The target is tropinesterase from Hyphomicrobiales: MVEPISQELFLALKRTALLPNGLRFSYVEMGDPNGVPVLLLHGFTDSARSWSLVAPYLATGFRLIAPDLRGHGDSDKPEGCYTIPEMANDVRFLIEVLGLAPTHVVGHSLGGRLAQAVAERWPHIIGRIVLVSTSATLRERRGWLWENIQMLRDPIDPGSAFMREWCCGAVPVDEVFLAYARRESAAVPSRIWHSIYYEQLAYDPSPLLQDISTATLILRGEEDLIATEEHQENMREAIAGAEFISLPGHGHNPHWEDPEKLAALIATFLGRS

The starting design is a 68-residue minibinder: SDDDLDEEQKEDVEPVAEYVKDNHKHWTEDQGEEKVLNILKNFLTPEQLEKAKPFIKAFIKFLREEDQ

This is the structural model for those sequences.
């Protein structure tokens, strides 16, 4: 029997870790405390809560660790230094402090870029990786996200049209979860929205992808307008032996849209020996 | 240089200059140039990028000297 995690009480699950670089990270531990470690990395402007719908279905046999990344949720929000390599270093430090090595890593969007960076730089501290709704590079063609990012000003309204479109699913998503997700995204200061957005545009790991030898599963919703089919194809071709699963009817947030299905795909891949 | 940019490109480039002003103190000159070029290739042609390189270098160098 799968017990859902209360969205109202989710904050009470958070713990704190002090990283060697002086940053204080908030994280949630879920699942089996004696299970195989799995680090769950949220996307741009999300938080550890992003995994709350998946975690109950993934809990058997896995010790799930979901941090708030720098600048997000209840983790420290330093001035500057929001590069992908620096944020990947935070992930490596968290693995070290919590004694998780070797750990599997599941990364969504921004978190998927961090998972790729960690796999490239420190393959010995990770097991398998699962890349959800992500790409190696971010390419803009003057679009909806670019335009809305430029207009952001503090305080960001969690009820705005932009927030409703940003935190949504291609299919209905639990409305209580979405209300909390939108408030948490809106709580990210506009300077950090801008910094991380531009740092993602500035980051090009293309020459390094072929160095990823880690067993990799790539999951993409067919309706995903951010992690496009072209970007997925480039990752698949560069990462040797990567497996790919297309998710018909799903968009950018399949872990919100069908958490049971997504957990089953993750568990199947991570359970292989 | 900038005369080659259409109106949409000028609007796209202006926020990049603000990003550089806000963040350059965390970068070496080479890191700054690489970052700006990676961002601008989303909006500029390869020919426009080549023309922009010396201005990008000069801009970052100017900002770093001003901070000293």
């Amino acid at each position: 029997m799968v017990e859902p995690i209360s969205q109202e009480l989710f904050l009470a699950l958070k713990r704190t870790a002090l990283l060697p670089n002086g940053l204080r990270f908030s994280y949630v531990e879920m699942g089996d405390p004696n299970g195989v470690p799995v680090l769950l990395l949220h996307g741009f402007t999300d938080s550890a809560r992003s995994w709350s719908l998946v975690a109950p279905y993934l809990a058997t046999g896995f010790r799930l660790i979901a941090p708030d990344l720098r600048g997000h949720g209840d983790s420290d929000k330093p001035e500057g230094c929001y590069t992908i390599p620096e944020m990947a270093n935070d992930v490596r430090f968290l693995i070290e402090v919590l004694g998780l090595a070797p750990t599997h890593v599941v990364g969504h969007s921004l978190g998927g870029r961090l998972a790729q960076a960690v796999a490239e730089r420190w393959p010995h501290i990770i097991g398998r990786i699962v890349l959800v709704s992500t790409s190696a590079t971010l390419r803009e063609r003057r679009g909806w996200l670019w335009e809305n990012i430029q207009m952001l000003r503090d305080p960001i309204d969690p009820g705005s049209a932009f927030m409703r479109e940003w935190c949504c699913g291609a299919v209905p998503v639990d409305e209580v979860f979405l209300a909390y997700a939108r408030r948490e995204s809106a709580a990210v200061p506009s300077r950090i929205w801008h910094s991380i957005y531009y740092e993602q545009l500035a980051y090009d790991p293309s020459p390094l992808l072929q160095d990823i030898s880690t067993a990799t599963l790539i999951l993409r919703g067919e309706e995903d307008l951010i992690a496009t089919e072209e970007h997925q194809e480039n990752m698949r071709e560069a990462i040797a032996g990567a497996e790919f699963i297309s998710l018909p009817g799903h968009g950018h947030n399949p872990h919100w849209e069908d958490p049971e299905k997504l957990a089953a795909l993750i568990a199947t891949f991570l359970g292989r020996s | 240089s900038d005369d080659d940019l259409d109106e949409e490109q000028k609007e796209d480039v202006e926020p990049v200059a603000e990003y550089v002003k806000d963040n350059h103190k965390h970068w070496t000159e080479d890191q700054g140039e690489e970052k700006v070029l990676n961002i601008l290739k989303n909006f500029l042609t390869p020919e426009q990028l080549e023309k922009a390189k010396p201005f990008i270098k000069a801009f970052i160098k100017f900002l770093r000297e001003e901070d000293q």

The site centres on a helical stretch of the target where Tyr198, Leu201 and Ala202 offer a nonpolar surface beside the acidic Glu199. Around it lie the target's Trp146 and Gln150, a charged loop carrying Arg139, Glu140 and Arg142, and further loop residues at Gly80 and Asp204. The binder meets this surface with two helices.

The structures and the effects on binding described here are all computed predictions, not measurements. Each variant is made from, and compared with, the best design so far, called the reference.

Glu8Asp, in the binder's first helix, is expected to make no real difference. Glu8 rests against the target's Arg142 and forms a salt bridge with it, and the shorter aspartate does the same. Either acid seems able to reach, and the starting design remains the reference.

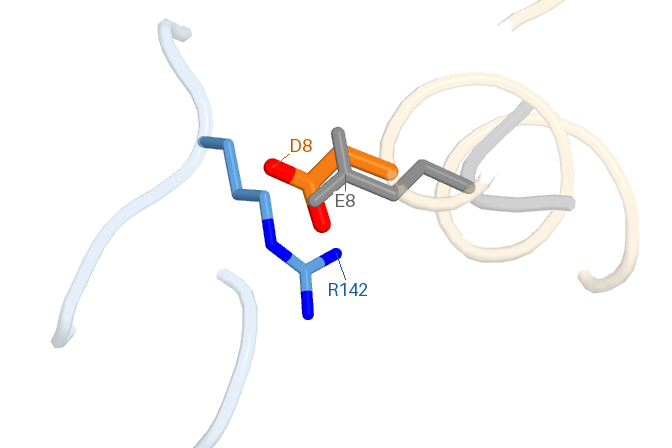
Glu8Asp beside the target's Arg142, with the old side chain in gray, the new one in orange and the target in blue. These views use one predicted model apiece and draw its polar contacts as dashes; the text goes by what most predictions agree on, which may be fewer bonds.

Ile39Val, in the second helix, is expected to leave binding about where it is. Valine is a carbon smaller but still touches the target's Tyr198, Leu201 and Ala202, so this nonpolar patch appears to accept a little less bulk. The reference keeps Ile39.

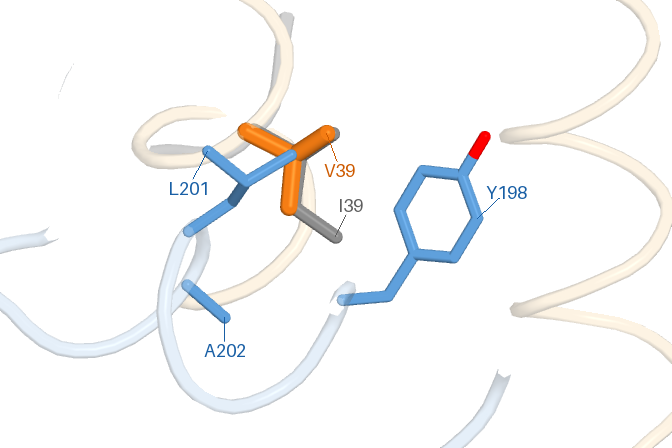
Ile39Val with the target's Tyr198, Leu201 and Ala202.

Lys35Asp and Asn42Phe, both in the second helix, are together expected to hurt. In the reference, Lys35 pairs with the target's Glu199 and touches Ala202, while Asn42 lies against the target's Arg139 and Glu140 and hydrogen bonds to the Glu140 backbone. The variant cannot be placed reliably on the target, so its contacts are unknown. Aspartate may be repelled by Glu199, and a phenylalanine side chain cannot supply the hydrogen bond. Either could be responsible, and neither is kept.

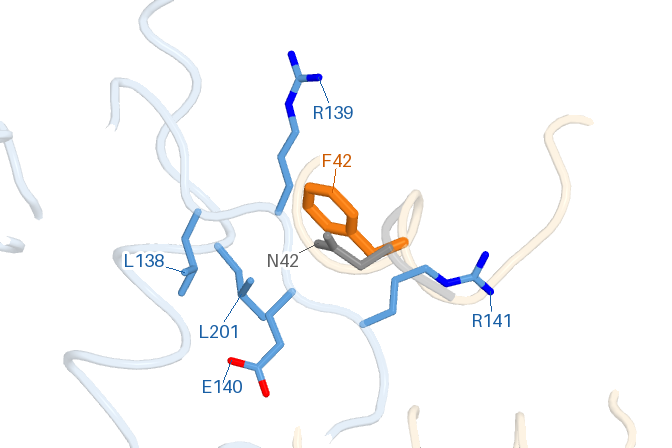
Asn42Phe with the target's Leu138 to Arg141 and Leu201.

Pairing Lys41Glu with Asn42His in the same helix is expected to have little net effect. Lys41 forms a salt bridge with the target's Asp204 but also sits near the positive Arg139, whereas Glu41 finds no lasting partner. His42 preserves the asparagine's contacts and also reaches the target's Leu201, bonding to its backbone. Elsewhere, the binder's Tyr19 trades packing against Glu199 for packing against Ser195. Gains and losses may cancel, or each may be small, and the reference stands.

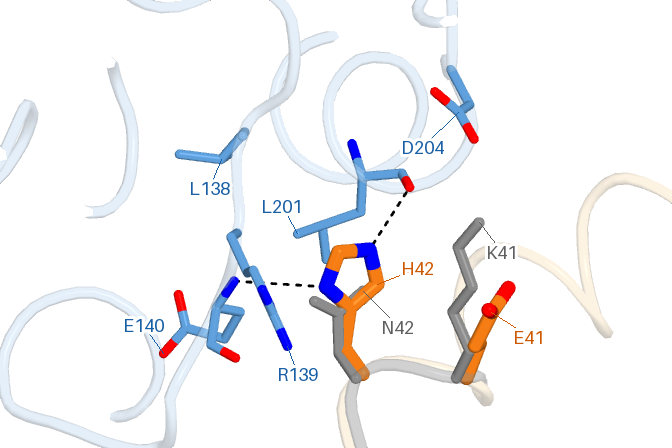
Asn42His and Lys41Glu with the target's Leu138, Arg139, Glu140, Leu201 and Asp204.

Trp27Tyr, in the binder's loop, and Phe43Ile, in its second helix, are jointly expected neither to help nor to hurt. Trp27 only grazes the target's Glu199, while tyrosine lies against it and forms a hydrogen bond. Ile43 meets the target's Trp146 as phenylalanine does, suggesting that a ring is not essential there. The binder's Tyr19 gains contact with Ser195, but its Lys41 loses the salt bridge to Asp204. Neither change is carried forward.

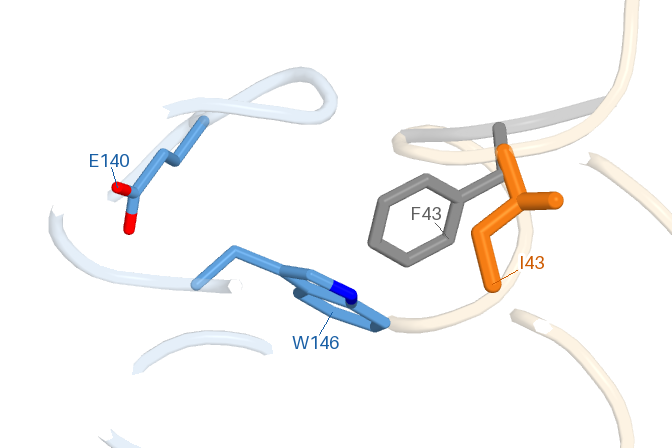
Phe43Ile with the target's Glu140 and Trp146.

Glu8Asp combined with Tyr19Lys, both in the first helix, is expected to hurt badly. No dependable bound arrangement emerges, and the pair is dropped. Since Glu8Asp alone is neutral, the likely cause is Tyr19Lys. The tyrosine lies against the target's Tyr198 and Glu199 and hydrogen bonds to the latter. Lysine could in principle pair with that acid, but a flexible charged chain is probably a poor substitute for a broad ring at the centre of the site.

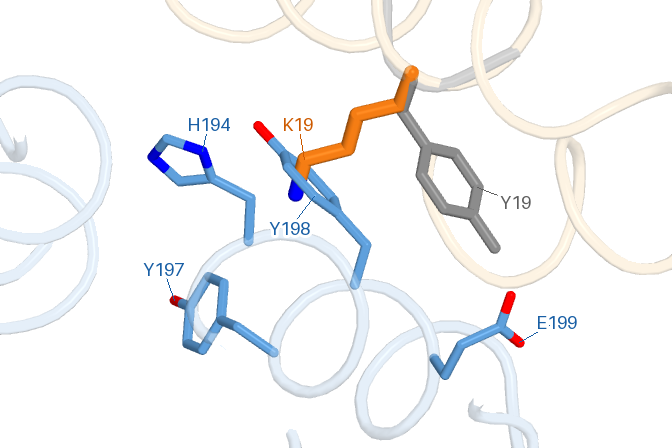
Tyr19Lys, laid onto the earlier design's pose, with the target's His194, Tyr197, Tyr198 and Glu199.

His26Trp, at the end of the first helix, is expected to help greatly. Histidine touches only the target's Gly80, whereas tryptophan spreads across Glu79, Gly80 and Cys81. Glycine leaves the loop's backbone exposed, which plausibly suits a large, flat ring. Nearby binder residues also engage: Asn23 hydrogen bonds to the target's Ser195, and Lys25 forms a salt bridge with Glu79. This variant becomes the reference.

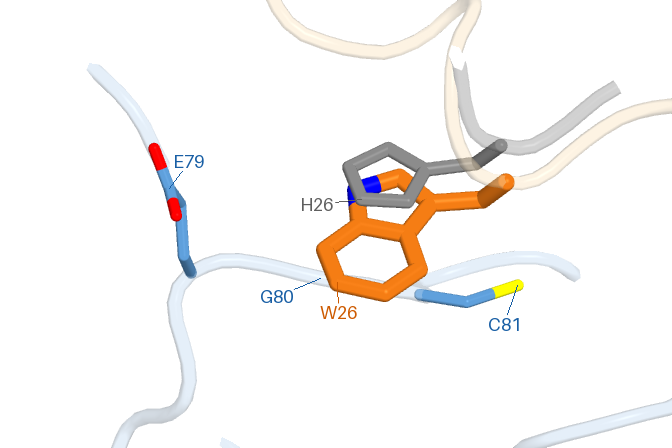
His26Trp with the target's Glu79, Gly80 and Cys81.

With Lys35Arg, binding is expected to stay much the same. Arginine reproduces the lysine's salt bridge to the target's Glu199 and its contact with Ala202. Exchanging one long positive side chain for another adds no new partner, and Lys35 stays in the reference.

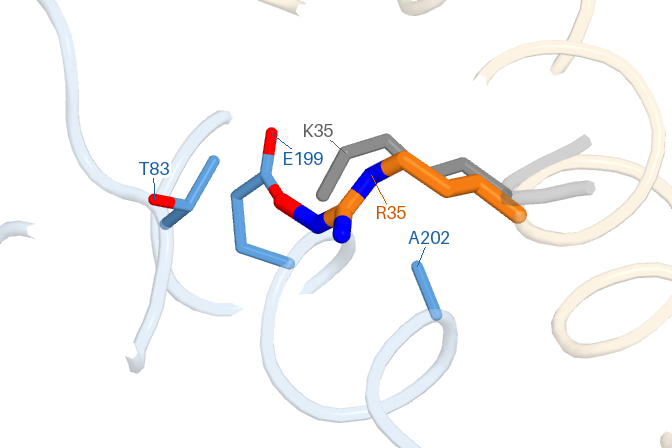
Lys35Arg with the target's Thr83, Glu199 and Ala202.

Asn38Phe and Ile39Leu, neighbours in the second helix, are expected to be neutral as a pair. Asn38 touches the target's Ala202 and hydrogen bonds to its backbone. Phenylalanine gives up that bond but covers more of the target, meeting Thr137, Ala202, Tyr203 and Asp204, which may be an even trade. Leu39 keeps the isoleucine's partners, as valine does. The reference is unchanged.

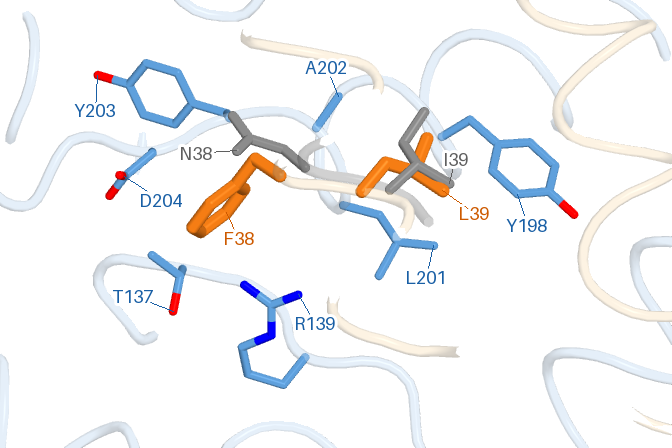
Asn38Phe and Ile39Leu with the target's Thr137, Arg139, Tyr198 and Leu201 to Asp204.

Trp26Asp together with Asn42Leu is expected to hurt severely. The variant has no trustworthy placement and is set aside. Aspartate removes the ring that covers the target's Glu79 to Cys81 and may bring a negative charge near Glu79, while leucine cannot make the asparagine's hydrogen bond to the Glu140 backbone. The earlier gain from tryptophan makes its loss a natural suspect, but the two effects are not separated.

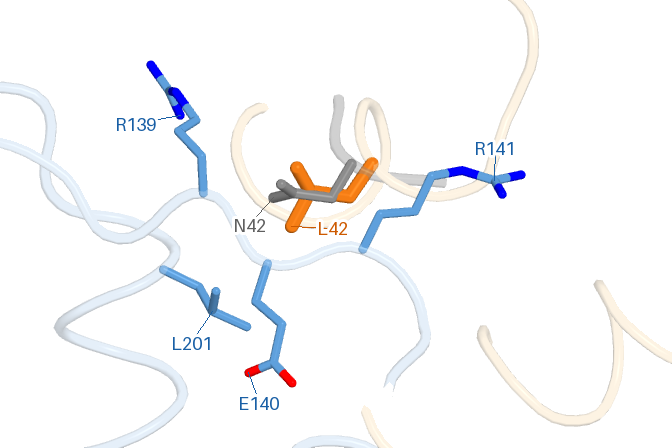
Asn42Leu with the target's Arg139, Glu140, Arg141 and Leu201.

Glu11Gln, in the first helix, is expected to matter little. In the current reference Glu11 forms a salt bridge with the target's Arg142, and glutamine merely brushes Arg142 and Trp146. That bridge appears dispensable, perhaps because the binder's Glu8 and Asp12 already pair with the same arginine. The change is not adopted.

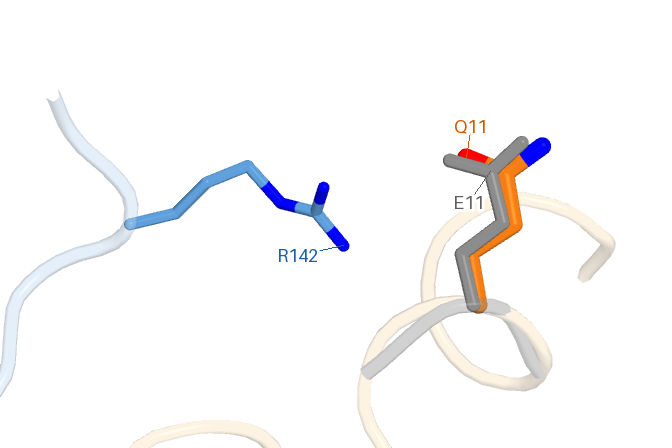
Glu11Gln with the target's Arg142.

The combination of Glu11Lys and Asn42His is expected to hurt. Lys11 loses the bridge to the target's Arg142 and makes no stable contact in its place. His42 again bonds to the backbones of the target's Glu140 and Leu201, and the binder's Asp12, Lys35 and Phe43 gain packing against Trp146, Glu199 and Arg142, respectively. Since His42 is tolerated in an earlier pair and Gln11 is neutral, a positive charge near Arg142 is a plausible, though unproven, cause. Both changes are left behind.

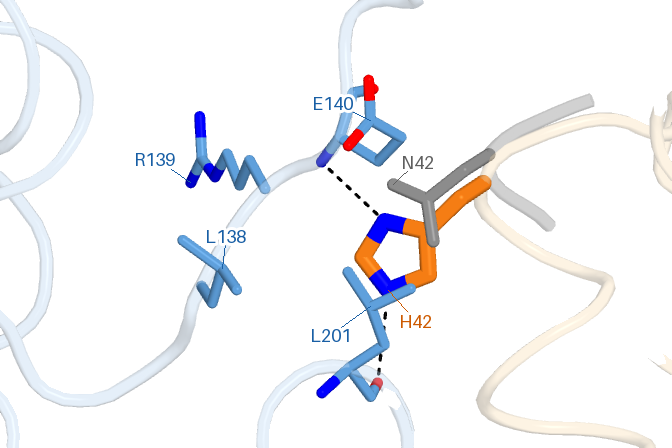
Asn42His with the target's Leu138, Arg139, Glu140 and Leu201.

On its own, Glu11Tyr is expected to hurt. Tyrosine settles against the target's Arg142, while the binder's Glu8 loses contact with that arginine and Asp12 loses its salt bridge to it. The ring seems to disrupt the neighbouring charge pairs, and a new contact between the binder's Phe43 and the target's Leu201 does not compensate. The reference retains Glu11.

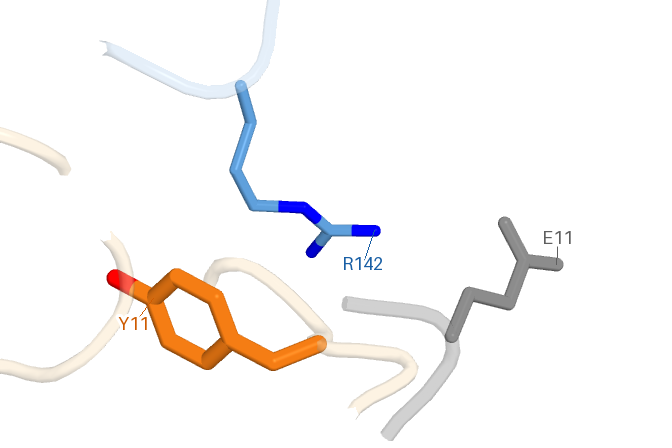
Glu11Tyr with the target's Arg142, the old binder laid onto the new pose.

Lys25Leu, in the first helix, and Asn38Phe, in the second, are together expected to hurt a great deal. They remove the side chains that form the salt bridge to the target's Glu79 and the hydrogen bond to its Ala202 backbone, and the resulting complex is too uncertain to describe. Phe38 is tolerated alongside Leu39, which points toward the loss of Lys25, although neither change is tested alone. The pair is discarded.

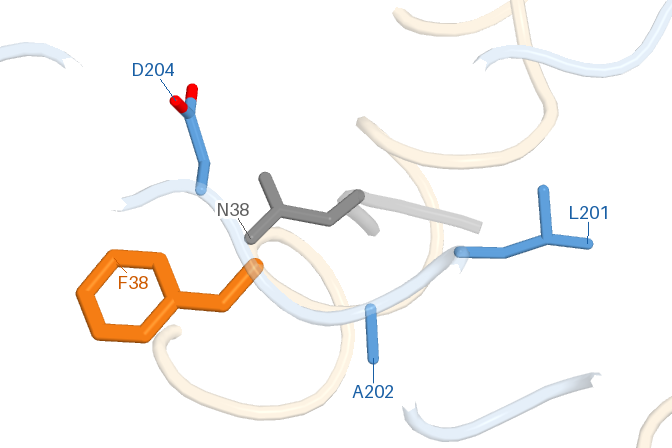
Asn38Phe, laid onto the earlier design's pose, with the target's Leu201, Ala202 and Asp204.

Asp4Gly, in the binder's opening loop, and Pro15Tyr, in its first helix, are together expected to help. Position 4 has no persistent target contact before or after. Pro15 touches the target's Gln150 and Tyr198, whereas tyrosine lies against Trp146 and Gln150. The binder's Asp12 gains packing against Trp146, its Phe43 meets Arg142 and its Asp22 pairs with Arg191, while Glu11 lets go of Arg142. Aromatic contact and the removal of a proline from a helix could both contribute, though a role for Gly4 cannot be excluded. Both changes enter the reference.

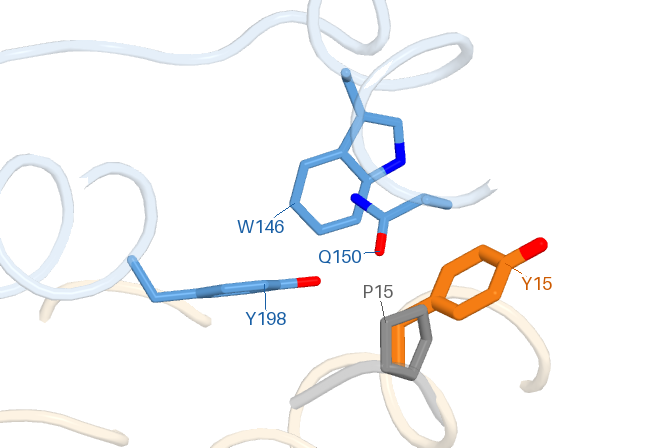
Pro15Tyr with the target's Trp146, Gln150 and Tyr198.

Lys35Asn, in the second helix, is expected to help. Asparagine keeps the contact with the target's Ala202 but gives up the salt bridge to Glu199. The binder's Trp27 now rests on Glu199, and its Tyr19 meets Ser195 and bonds to that residue's backbone. Meanwhile, the binder's Asp22 loses its bonds to Arg191, and Asn23 its bond to Ser195. A short, neutral side chain may give the aromatic residues room that lysine and arginine do not, without aspartate's negative charge. The change is kept.

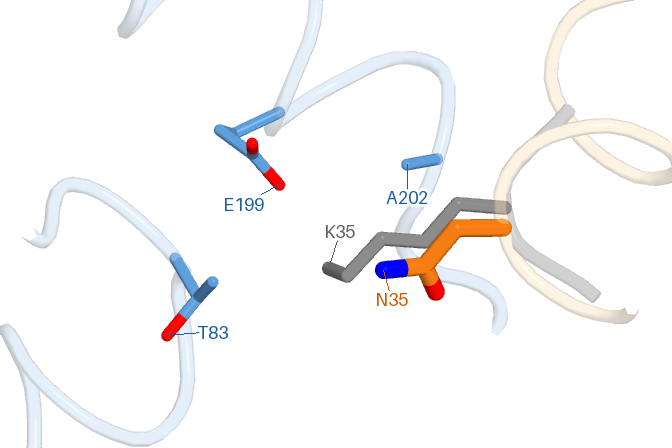
Lys35Asn with the target's Thr83, Glu199 and Ala202.

The best design overall carries Asp4Gly, Pro15Tyr, His26Trp and Lys35Asn. It is predicted to bind far better than the start, with a confidently modelled interface.

Its sequence is: SDDGLDEEQKEDVEYVAEYVKDNHKWWTEDQGEENVLNILKNFLTPEQLEKAKPFIKAFIKFLREEDQ

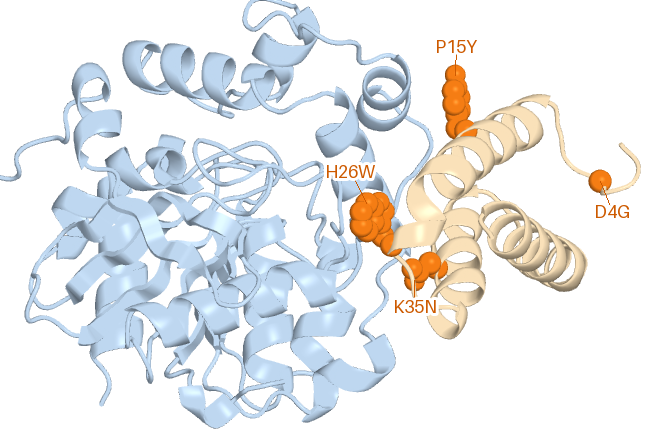
The whole final complex, with the target in pale blue, the binder in pale orange and the side chains that differ from the start as orange spheres.

Against this target, the predictions favor aromatic side chains along the binder's first helix. The clearest case is Trp26 over the target's Glu79 to Cys81 loop, probably supported by Lys25 pairing with Glu79. Tyr19 belongs against the target's Ser195, Tyr198 and Glu199, and Tyr15, tested only with Gly4, lies against Trp146 and Gln150. Acids at binder positions 8 and 12 hold the target's Arg142.

On the second helix, they favor a short, neutral asparagine at 35, with the nearby Trp27 meeting the target's Glu199. Binder position 39 takes a branched nonpolar residue against Tyr198, Leu201 and Ala202, and position 43 a nonpolar one against Trp146. Asparagine or histidine at 42 bonds to the target's backbone, while the bonds made by Asn38 and Lys41 appear replaceable in some combinations.

The predictions argue against tyrosine at binder position 11 and lysine at 19. With less certainty, because the changes come in pairs, they also disfavor lysine at 11, leucine at 25, aspartate at 26 or 35, and nonpolar residues at 42.